# Changing a nanobody against a ParB N-terminal domain-containing protein

Our target is a ParB N-terminal domain-containing protein from a Bacillota bacterium: MKLNTLFLGGKVDRVRSFDREKSKYKALNQHYAGVKPIEVDKIVGSVDRWEELDSNFQWKGRRPDERTKRIEAALARGEILPPIEVYELDGKYFVVDGHHRVGAAKKLGQAYLDADITQFSPAQGYSAPNSL

Our starting nanobody, numbered sequentially like the target, is: EVQLVESGGGLVQPGGSLTLSCAASGFTVSSRIMAWYRQAPGKKRELVAFIFLAGSTRYMDSVKGRFTISRDNAKNSVYLQMNSLRAEDTAVYYCAAKNVITNAVSWGQGTLVTVSS

Co-folded model of the target and the binder:
């Protein structure tokens, strides 16, 4: 454990885990919401890659590979990329597929990405997470 | 009751093709992450491919470009198209379904694929 992390409260630059956030709810419903643009700033986590990415969706300890460079170039040219896949919980998005597209969009300051969205919301009678 | 029934396994020559089917009941295949696993004799069960809720797919490296997972919501079924088969693909193949809310996983009983001359 690094002393800086202990002393400063340790906001490590990493993305959030969908499973950890989901565990705060007693019961959830699942609803497919279709393809729509989502705010890149509300993409905060990942379903299965949270340990591999920083909060800007850059791969930890690795240089960009050719796929990453190609995606960044395509976005810089204004090309419309295929939708990413995300889960939505509490107004935030967790990436299922498309982590490179999110990383590129965040790096370039792009405000929106198209996404295939599955929404998770509290089941009827369970309107909010326990804040514990 | 959740049930998964695999079919389509058999004996095939190297370089050949085979399509595995997984018929699901008790849930809609689009409401779960659906996967194919395989287990060769004396080896641990390994993930081959899976398909997420909105249709994104992932593959293990050794099958990329050769295998394709797909689903047919009207038939409530999941498929594994296997092309360019190799002896190392010989295994019992299992269909699996993961409930994203509970993380519970249901398994089929498996179908044997043998790749041999």
């Amino acid at each position: 454990m690094k002393l800086n992390t202990l002393f400063l409260g340790g906001k490590v630059d990493r993305v959030r885990s969908f499973d950890r956030e989901k565990s705060k709810y007693k019961a959830l419903n699942q609803h497919y919401a279709g393809v729509k643009p989502i705010e890149v700033d509300k993409i905060v986590g990942s379903v299965d890659r949270w340990e591999e990415l920083d909060s800007n969706f850059q791969w930890k300890g690795r240089r960009p590979d050719e796929r990453t460079k190609r995606i960044e170039a395509a976005l810089a040219r204004g090309e419309i990329l295929p939708p990413i896949e995300v889960y939505e919980l509490d107004g935030k998005y967790f990436v299922v597929d498309g982590h490179h597209r999110v990383g590129a969009a965040k790096k370039l300051g792009q405000a929106y990405l198209d996404a295939d969205i599955t929404q998770f919301s509290p089941a009827q009678g369970y309107s909010a997470p326990n804040s514990l | 009751e959740v049930q998964l029934v695999e079919s389509g396994g058999g004996l095939v020559q190297p370089g050949g093709s085979l399509t595995l089917s997984c018929a699901a009941s008790g849930f809609t295949v689009s409401s779960r992450i659906m996967a194919w696993y395989r287990q060769a004799p004396g080896k641990k069960r390994e993930l081959v491919a899976f398909i997420f809720l909105a249709g994104s797919t992932r593959y293990m490296d050794s099958v990329k470009g050769r295998f394709t997972i797909s689903r047919d919501n009207a038939k409530n079924s999941v498929y594994l198209q296997m092309n360019s088969l190799r002896a190392e693909d010989t295994a019992v193949y299992y269909c699996a379904a993961k409930n994203v809310i509970t993380n519970a996983v249901s398994w089929g009983q498996g179908t044997l694929v043998t790749v041999s001359s």

Every structure and binding outcome here is computed rather than measured.

## Phe52Tyr + Ala54Arg + Gly55Asn

We begin in the binder's CDR2. Phe52 rests on target Val96, and Gly55 grazes target Glu85. Ala54 lies against target Glu85 and Asp116, with a backbone hydrogen bond to Glu85.

When these changes are introduced, predicted binding improves, and this becomes our working design. Tyr52 adds a hydrogen bond to target Asp48. Arg54 adds a salt bridge to target Asp116, plus packing and hydrogen bonding with target Tyr32. Asn55 remains peripheral. Hydrogen bond donors and positive charge plausibly suit this acidic patch, though we cannot divide the credit.

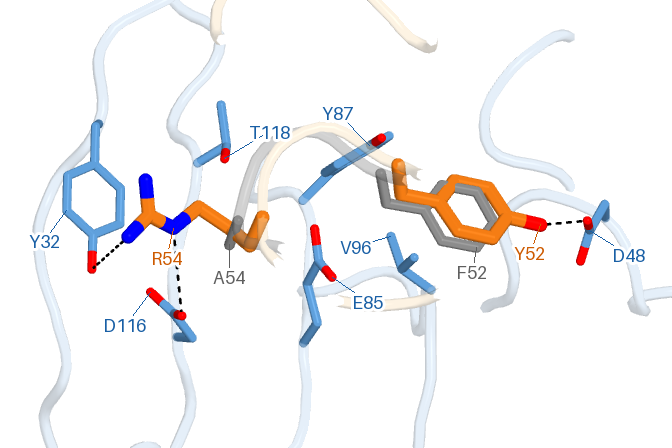
Ala54Arg and Phe52Tyr near target Tyr32, Asp48 and Asp116, with old side chains gray, new ones orange and target residues blue. Each close-up shows one of several predicted models, with close polar atoms joined by dashes; a bond that most other predictions lack is treated as absent in the text.

## Tyr52Arg + Arg54Ser

Now we replace the binder's Tyr52, which bonds to target Asp48, and Arg54, which pairs with target Asp116.

These changes badly hurt predicted binding. No reliable binding arrangement emerges, perhaps because serine is too short to replace arginine's contacts and the ring against target Val96 is gone.

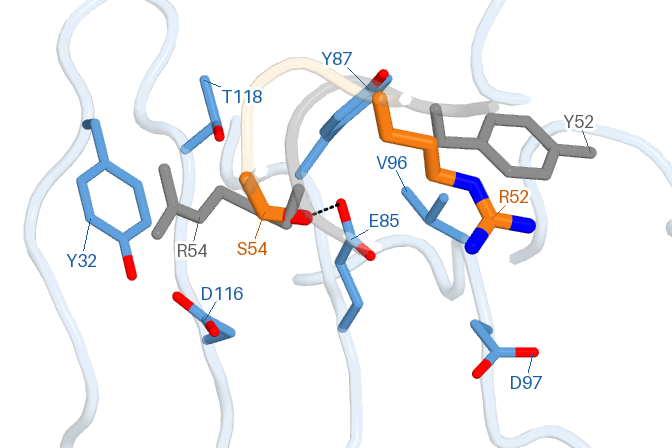
Arg54Ser and Tyr52Arg beside target Tyr32, Val96 and Asp116.

## Leu53Phe + Arg54Asn

Binder Leu53 nestles against target Tyr87 and Thr118, next to Arg54 and its salt bridge.

The prediction is that this variant probably binds far worse. Its placement is uncertain, but phenylalanine may crowd the leucine's space, and neutral asparagine cannot form a salt bridge.

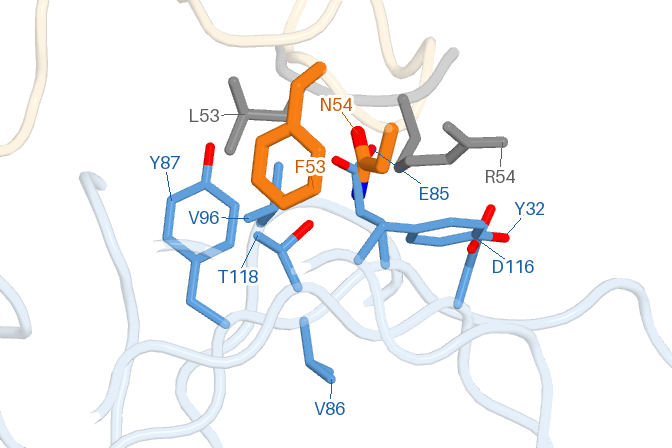
Arg54Asn and Leu53Phe, overlaid on the earlier pose, near target Tyr87, Asp116 and Thr118.

## Ile33Leu + Arg54Asn + Ser56Tyr

Alongside Arg54, we change binder Ile33, which brushes target Tyr87, and Ser56, which hydrogen bonds to target Glu85 and rests on target Asp97.

The expected effect on affinity is strongly detrimental. We have no trustworthy contacts to inspect. Beyond the lost charge, tyrosine may be too large for the serine's place.

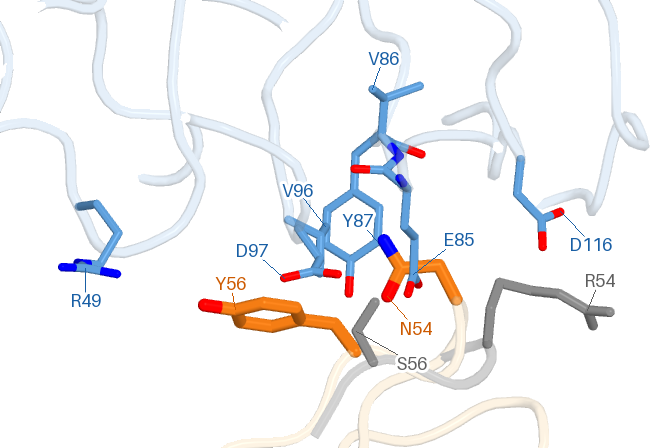
Arg54Asn and Ser56Tyr, overlaid on the earlier pose, near target Glu85, Asp97 and Asp116.

## Ser56Lys + Ile101Tyr

Binder Ser56 bonds to target Glu85, while Ile101, in CDR3, sits on the target's hydrophobic Leu28 and Phe120.

This variant shows much poorer predicted binding and cannot be placed with confidence. Lysine may sacrifice the serine's hydrogen bonding, and tyrosine may fit the hydrophobic patch badly.

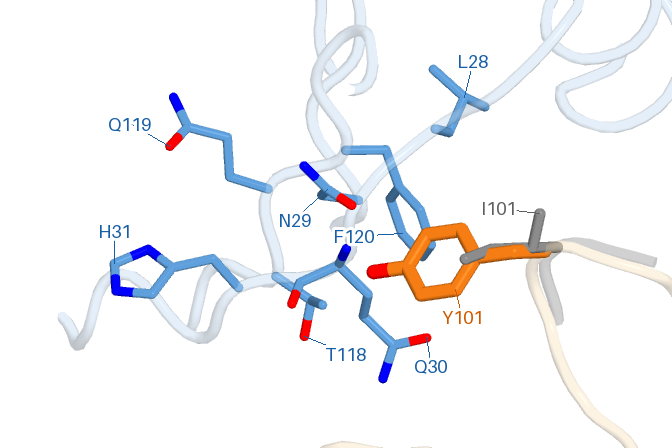
Ile101Tyr, overlaid on the earlier pose, near target Leu28 and Phe120.

## Leu53Phe + Arg58His + Asn103Val

In the working design, Leu53 touches target Tyr87 and Thr118, Arg58 lies near the like-charged target Arg49, and Asn103 hydrogen bonds to target Lys22.

When these changes go in, modelled binding is greatly weakened, and the complex is uncertain. Valine's side chain cannot hydrogen bond, and phenylalanine at 53 is again a suspect.

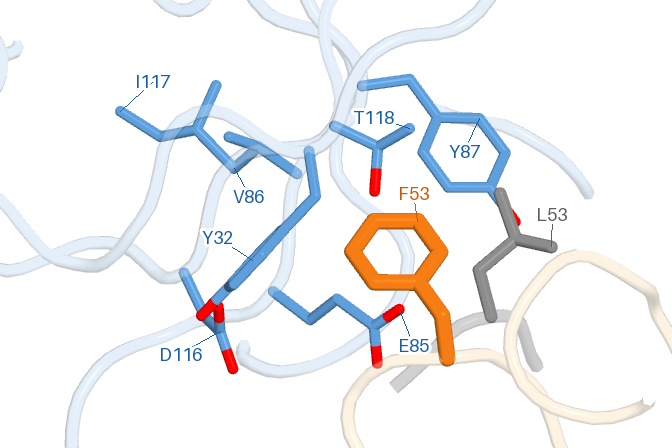
Leu53Phe, overlaid on the earlier pose, near target Tyr87 and Thr118.

## Leu53Pro + Arg54Thr

Consider these binder neighbors again: Leu53 against target Tyr87, and Arg54 against target Tyr32, Glu85 and Asp116.

The changes severely hurt predicted binding, leaving no dependable pose. Proline may distort the loop, while threonine lacks arginine's reach and charge.

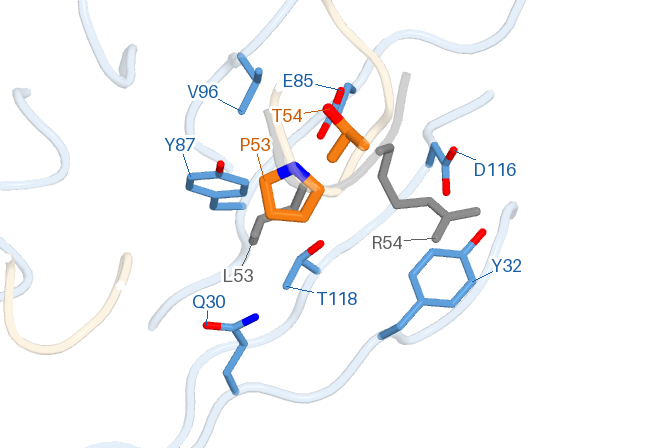
Arg54Thr and Leu53Pro, overlaid on the earlier pose, near target Tyr32, Tyr87 and Asp116.

## Ser31Gln + Arg58Lys

Binder Ser31, in CDR1, makes a backbone hydrogen bond to target Gln30. Binder Arg58 sits close to the positive target Arg49.

By prediction, this is probably a better binder, and it becomes the working design. Gln31 keeps the backbone bond, and Lys58 just grazes target Asp48. Less repulsion from target Arg49 could contribute, although lysine is also positive and neither change is tested alone.

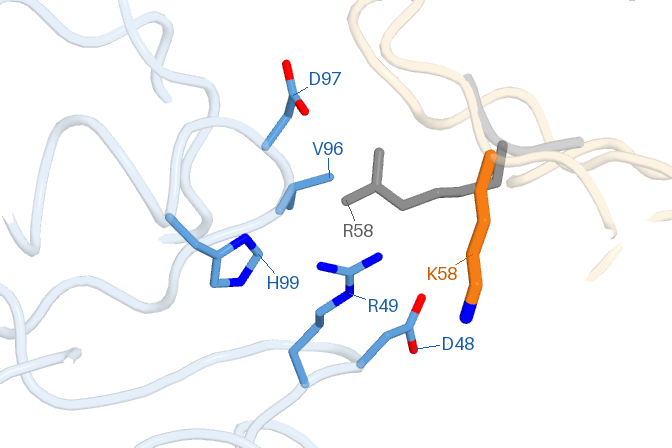
Arg58Lys beside target Asp48, Arg49 and Asp97.

## Phe50Trp + Leu53Tyr + Lys98Val

Binder Phe50 only skims target Asp48, Leu53 lies on target Tyr87 and Thr118, and Lys98 has no consistent partner.

The predicted effect on affinity is very harmful, with no convincing complex. Another aromatic ring at 53 suggests crowding, but the accompanying changes could also be responsible.

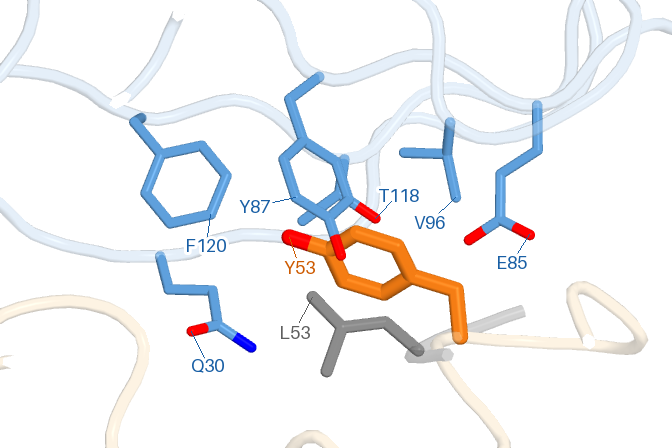
Leu53Tyr, overlaid on the earlier pose, near target Tyr87 and Thr118.

## Arg32Tyr + Phe50Ser

The binder's Arg32 makes no lasting contact with the target, and its Phe50 lightly touches target Asp48.

This variant shows better predicted binding, so we carry both changes forward. Neither new residue steadily touches the target, although binder Ile101 gains a backbone hydrogen bond to target Lys22. Contacts at the changed positions do not explain the gain, which may be indirect.

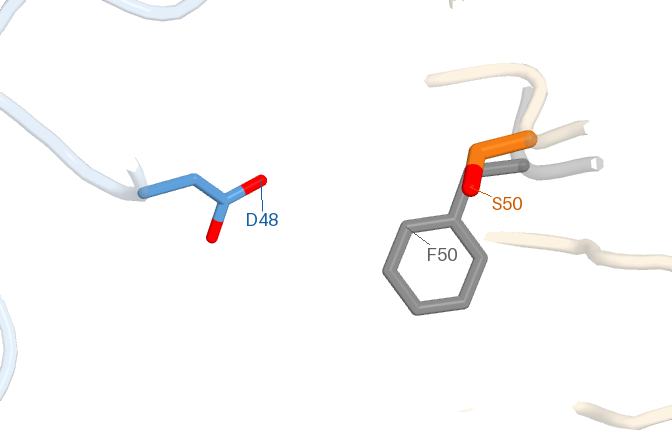
Phe50Ser beside target Asp48.

## Ser56Lys + Val100Leu

Binder Ser56 hydrogen bonds to target Glu85. Binder Val100 lies against target Tyr87 and Phe120, with a backbone bond to target Lys22.

When these changes enter the working design, predicted binding weakens sharply. Leu100 keeps the valine's contacts. Lys56 gains a salt bridge to target Asp97 but loses the bonds to Glu85. Elsewhere, gains include a bridge from binder Lys98 to target Asp19, while Tyr52 and Arg54 lose some packing and Ile101 loses its bond to target Lys22. The larger side chains may shift the interface in a way that new salt bridges cannot repay.

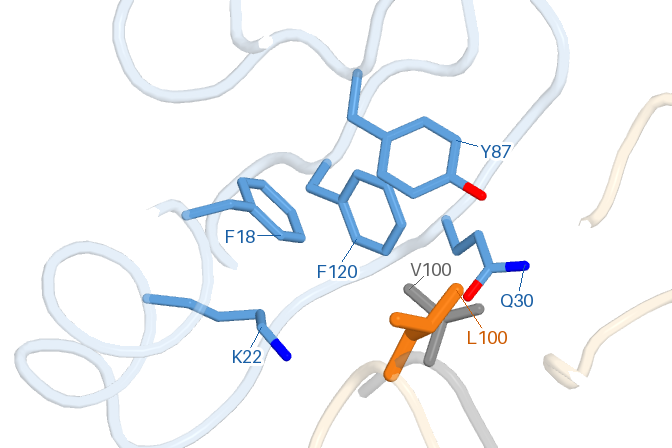
Val100Leu beside target Lys22, Tyr87 and Phe120.

## Arg54Leu + Ser56Asp + Val100Leu

Binder Arg54 and Ser56 both engage target Glu85, while Val100 meets target Tyr87 and Phe120.

Together these changes greatly hurt computed binding, and no reliable pose remains. Removing a positive charge and adding a negative one probably suits this acidic surface poorly.

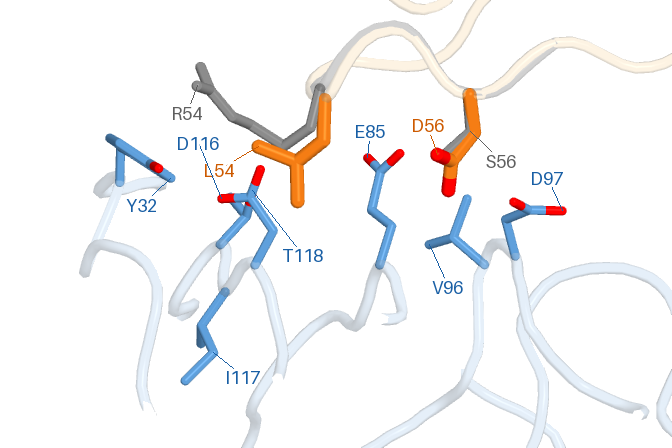
Arg54Leu and Ser56Asp, overlaid on the earlier pose, near target Glu85, Asp97 and Asp116.

## Ile33Gln + Lys58Asp

Binder Ile33 brushes target Tyr87. In the current working design, Lys58 forms a salt bridge with target Asp48 and bonds to the backbone of target Val96.

The prediction points to a far worse binder. Gln33 hydrogen bonds to target Asp48, Asp58 pairs with target Arg49, and Lys98 pairs with target Asp19. However, the Lys58 contacts vanish, as does the bond from binder Ile101 to target Lys22. Those losses, or an acid placed among acids, may outweigh the gains.

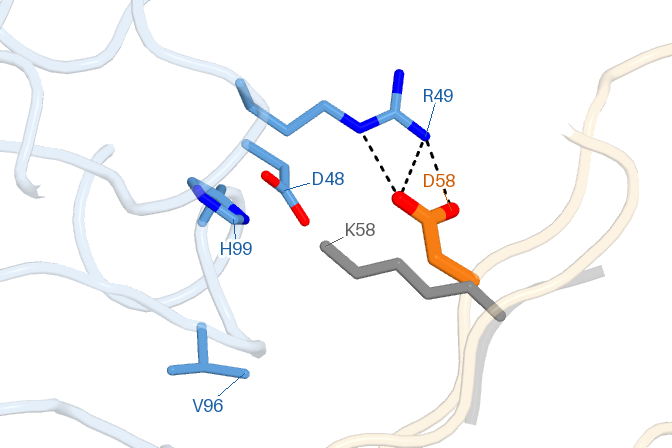
Lys58Asp beside target Asp48, Arg49 and Val96.

## Tyr52Asp + Arg54Phe

Binder Tyr52 contacts target Asp48 and Val96, and Arg54 bridges to target Asp116.

The expected effect on affinity is heavily detrimental, and the binder's placement is unresolved. Aspartate may repel target Asp48, while phenylalanine cannot replace arginine's polar contacts.

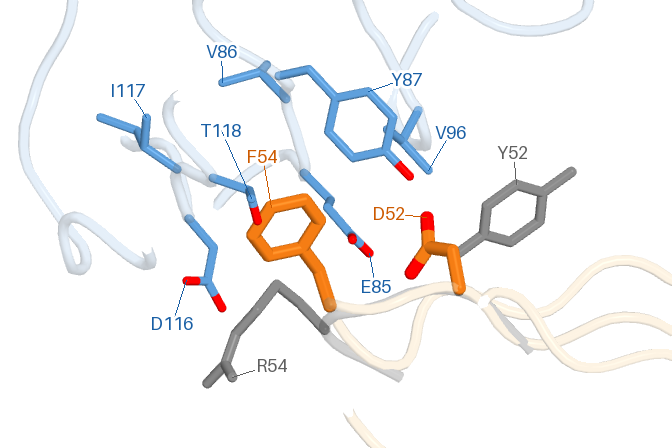
Arg54Phe and Tyr52Asp, overlaid on the earlier pose, near target Glu85, Val96 and Asp116.

## Ile33Val + Arg54Thr

Binder Ile33 scarcely meets target Tyr87, whereas Arg54 engages target Tyr32, Glu85 and Asp116.

This variant shows far poorer predicted binding, without a dependable pose. Since valine only trims a peripheral residue, losing the arginine is the likelier cause, though that is not isolated.

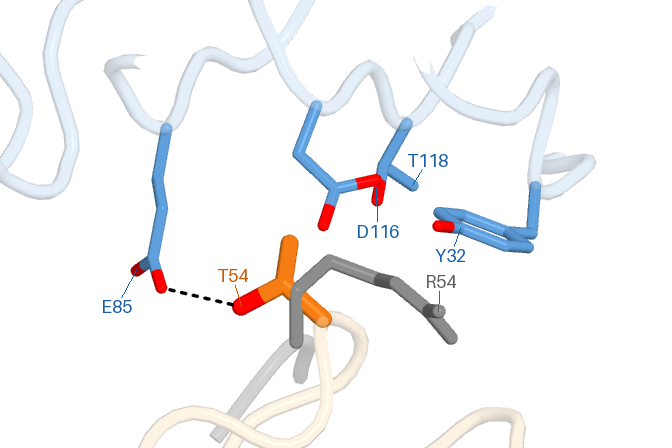
Arg54Thr beside target Tyr32, Glu85 and Asp116.

## Phe52Tyr + Ala54Arg + Gly55Asn + Ser31Gln + Arg58Lys + Arg32Tyr + Phe50Ser

Our best design carries these changes. It is predicted to bind far better than the start, with moderate confidence in its interface.

Its sequence is: EVQLVESGGGLVQPGGSLTLSCAASGFTVSQYIMAWYRQAPGKKRELVASIYLRNSTKYMDSVKGRFTISRDNAKNSVYLQMNSLRAEDTAVYYCAAKNVITNAVSWGQGTLVTVSS

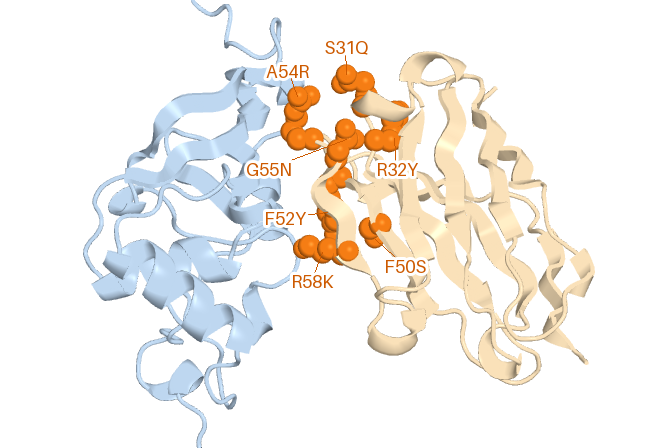
The final complex, with the target pale blue, the binder pale orange and side chains that differ from the start as orange spheres.

So what does this target want? The predictions favor a CDR2 that offers hydrogen bond donors and positive charge to the target's acids: Tyr52 and Lys58 for target Asp48, Arg54 for target Asp116, and a small Ser56 for target Glu85. They also favor modest aliphatic side chains, with binder Leu53, Val100 and Ile101 covering target Tyr87, Thr118, Phe120 and Leu28. Binder Gln31 and Asn103 add hydrogen bonds to target Gln30 and Lys22, respectively.

The predictions disfavor variants that replace binder Tyr52 or Arg54, put aromatics or proline at 53, enlarge 56, 100 or 101, or bring acids into CDR2. Each warning comes from combined changes, so none is established alone. And a new salt bridge need not improve predicted binding when existing packing and hydrogen bonds are lost along the way.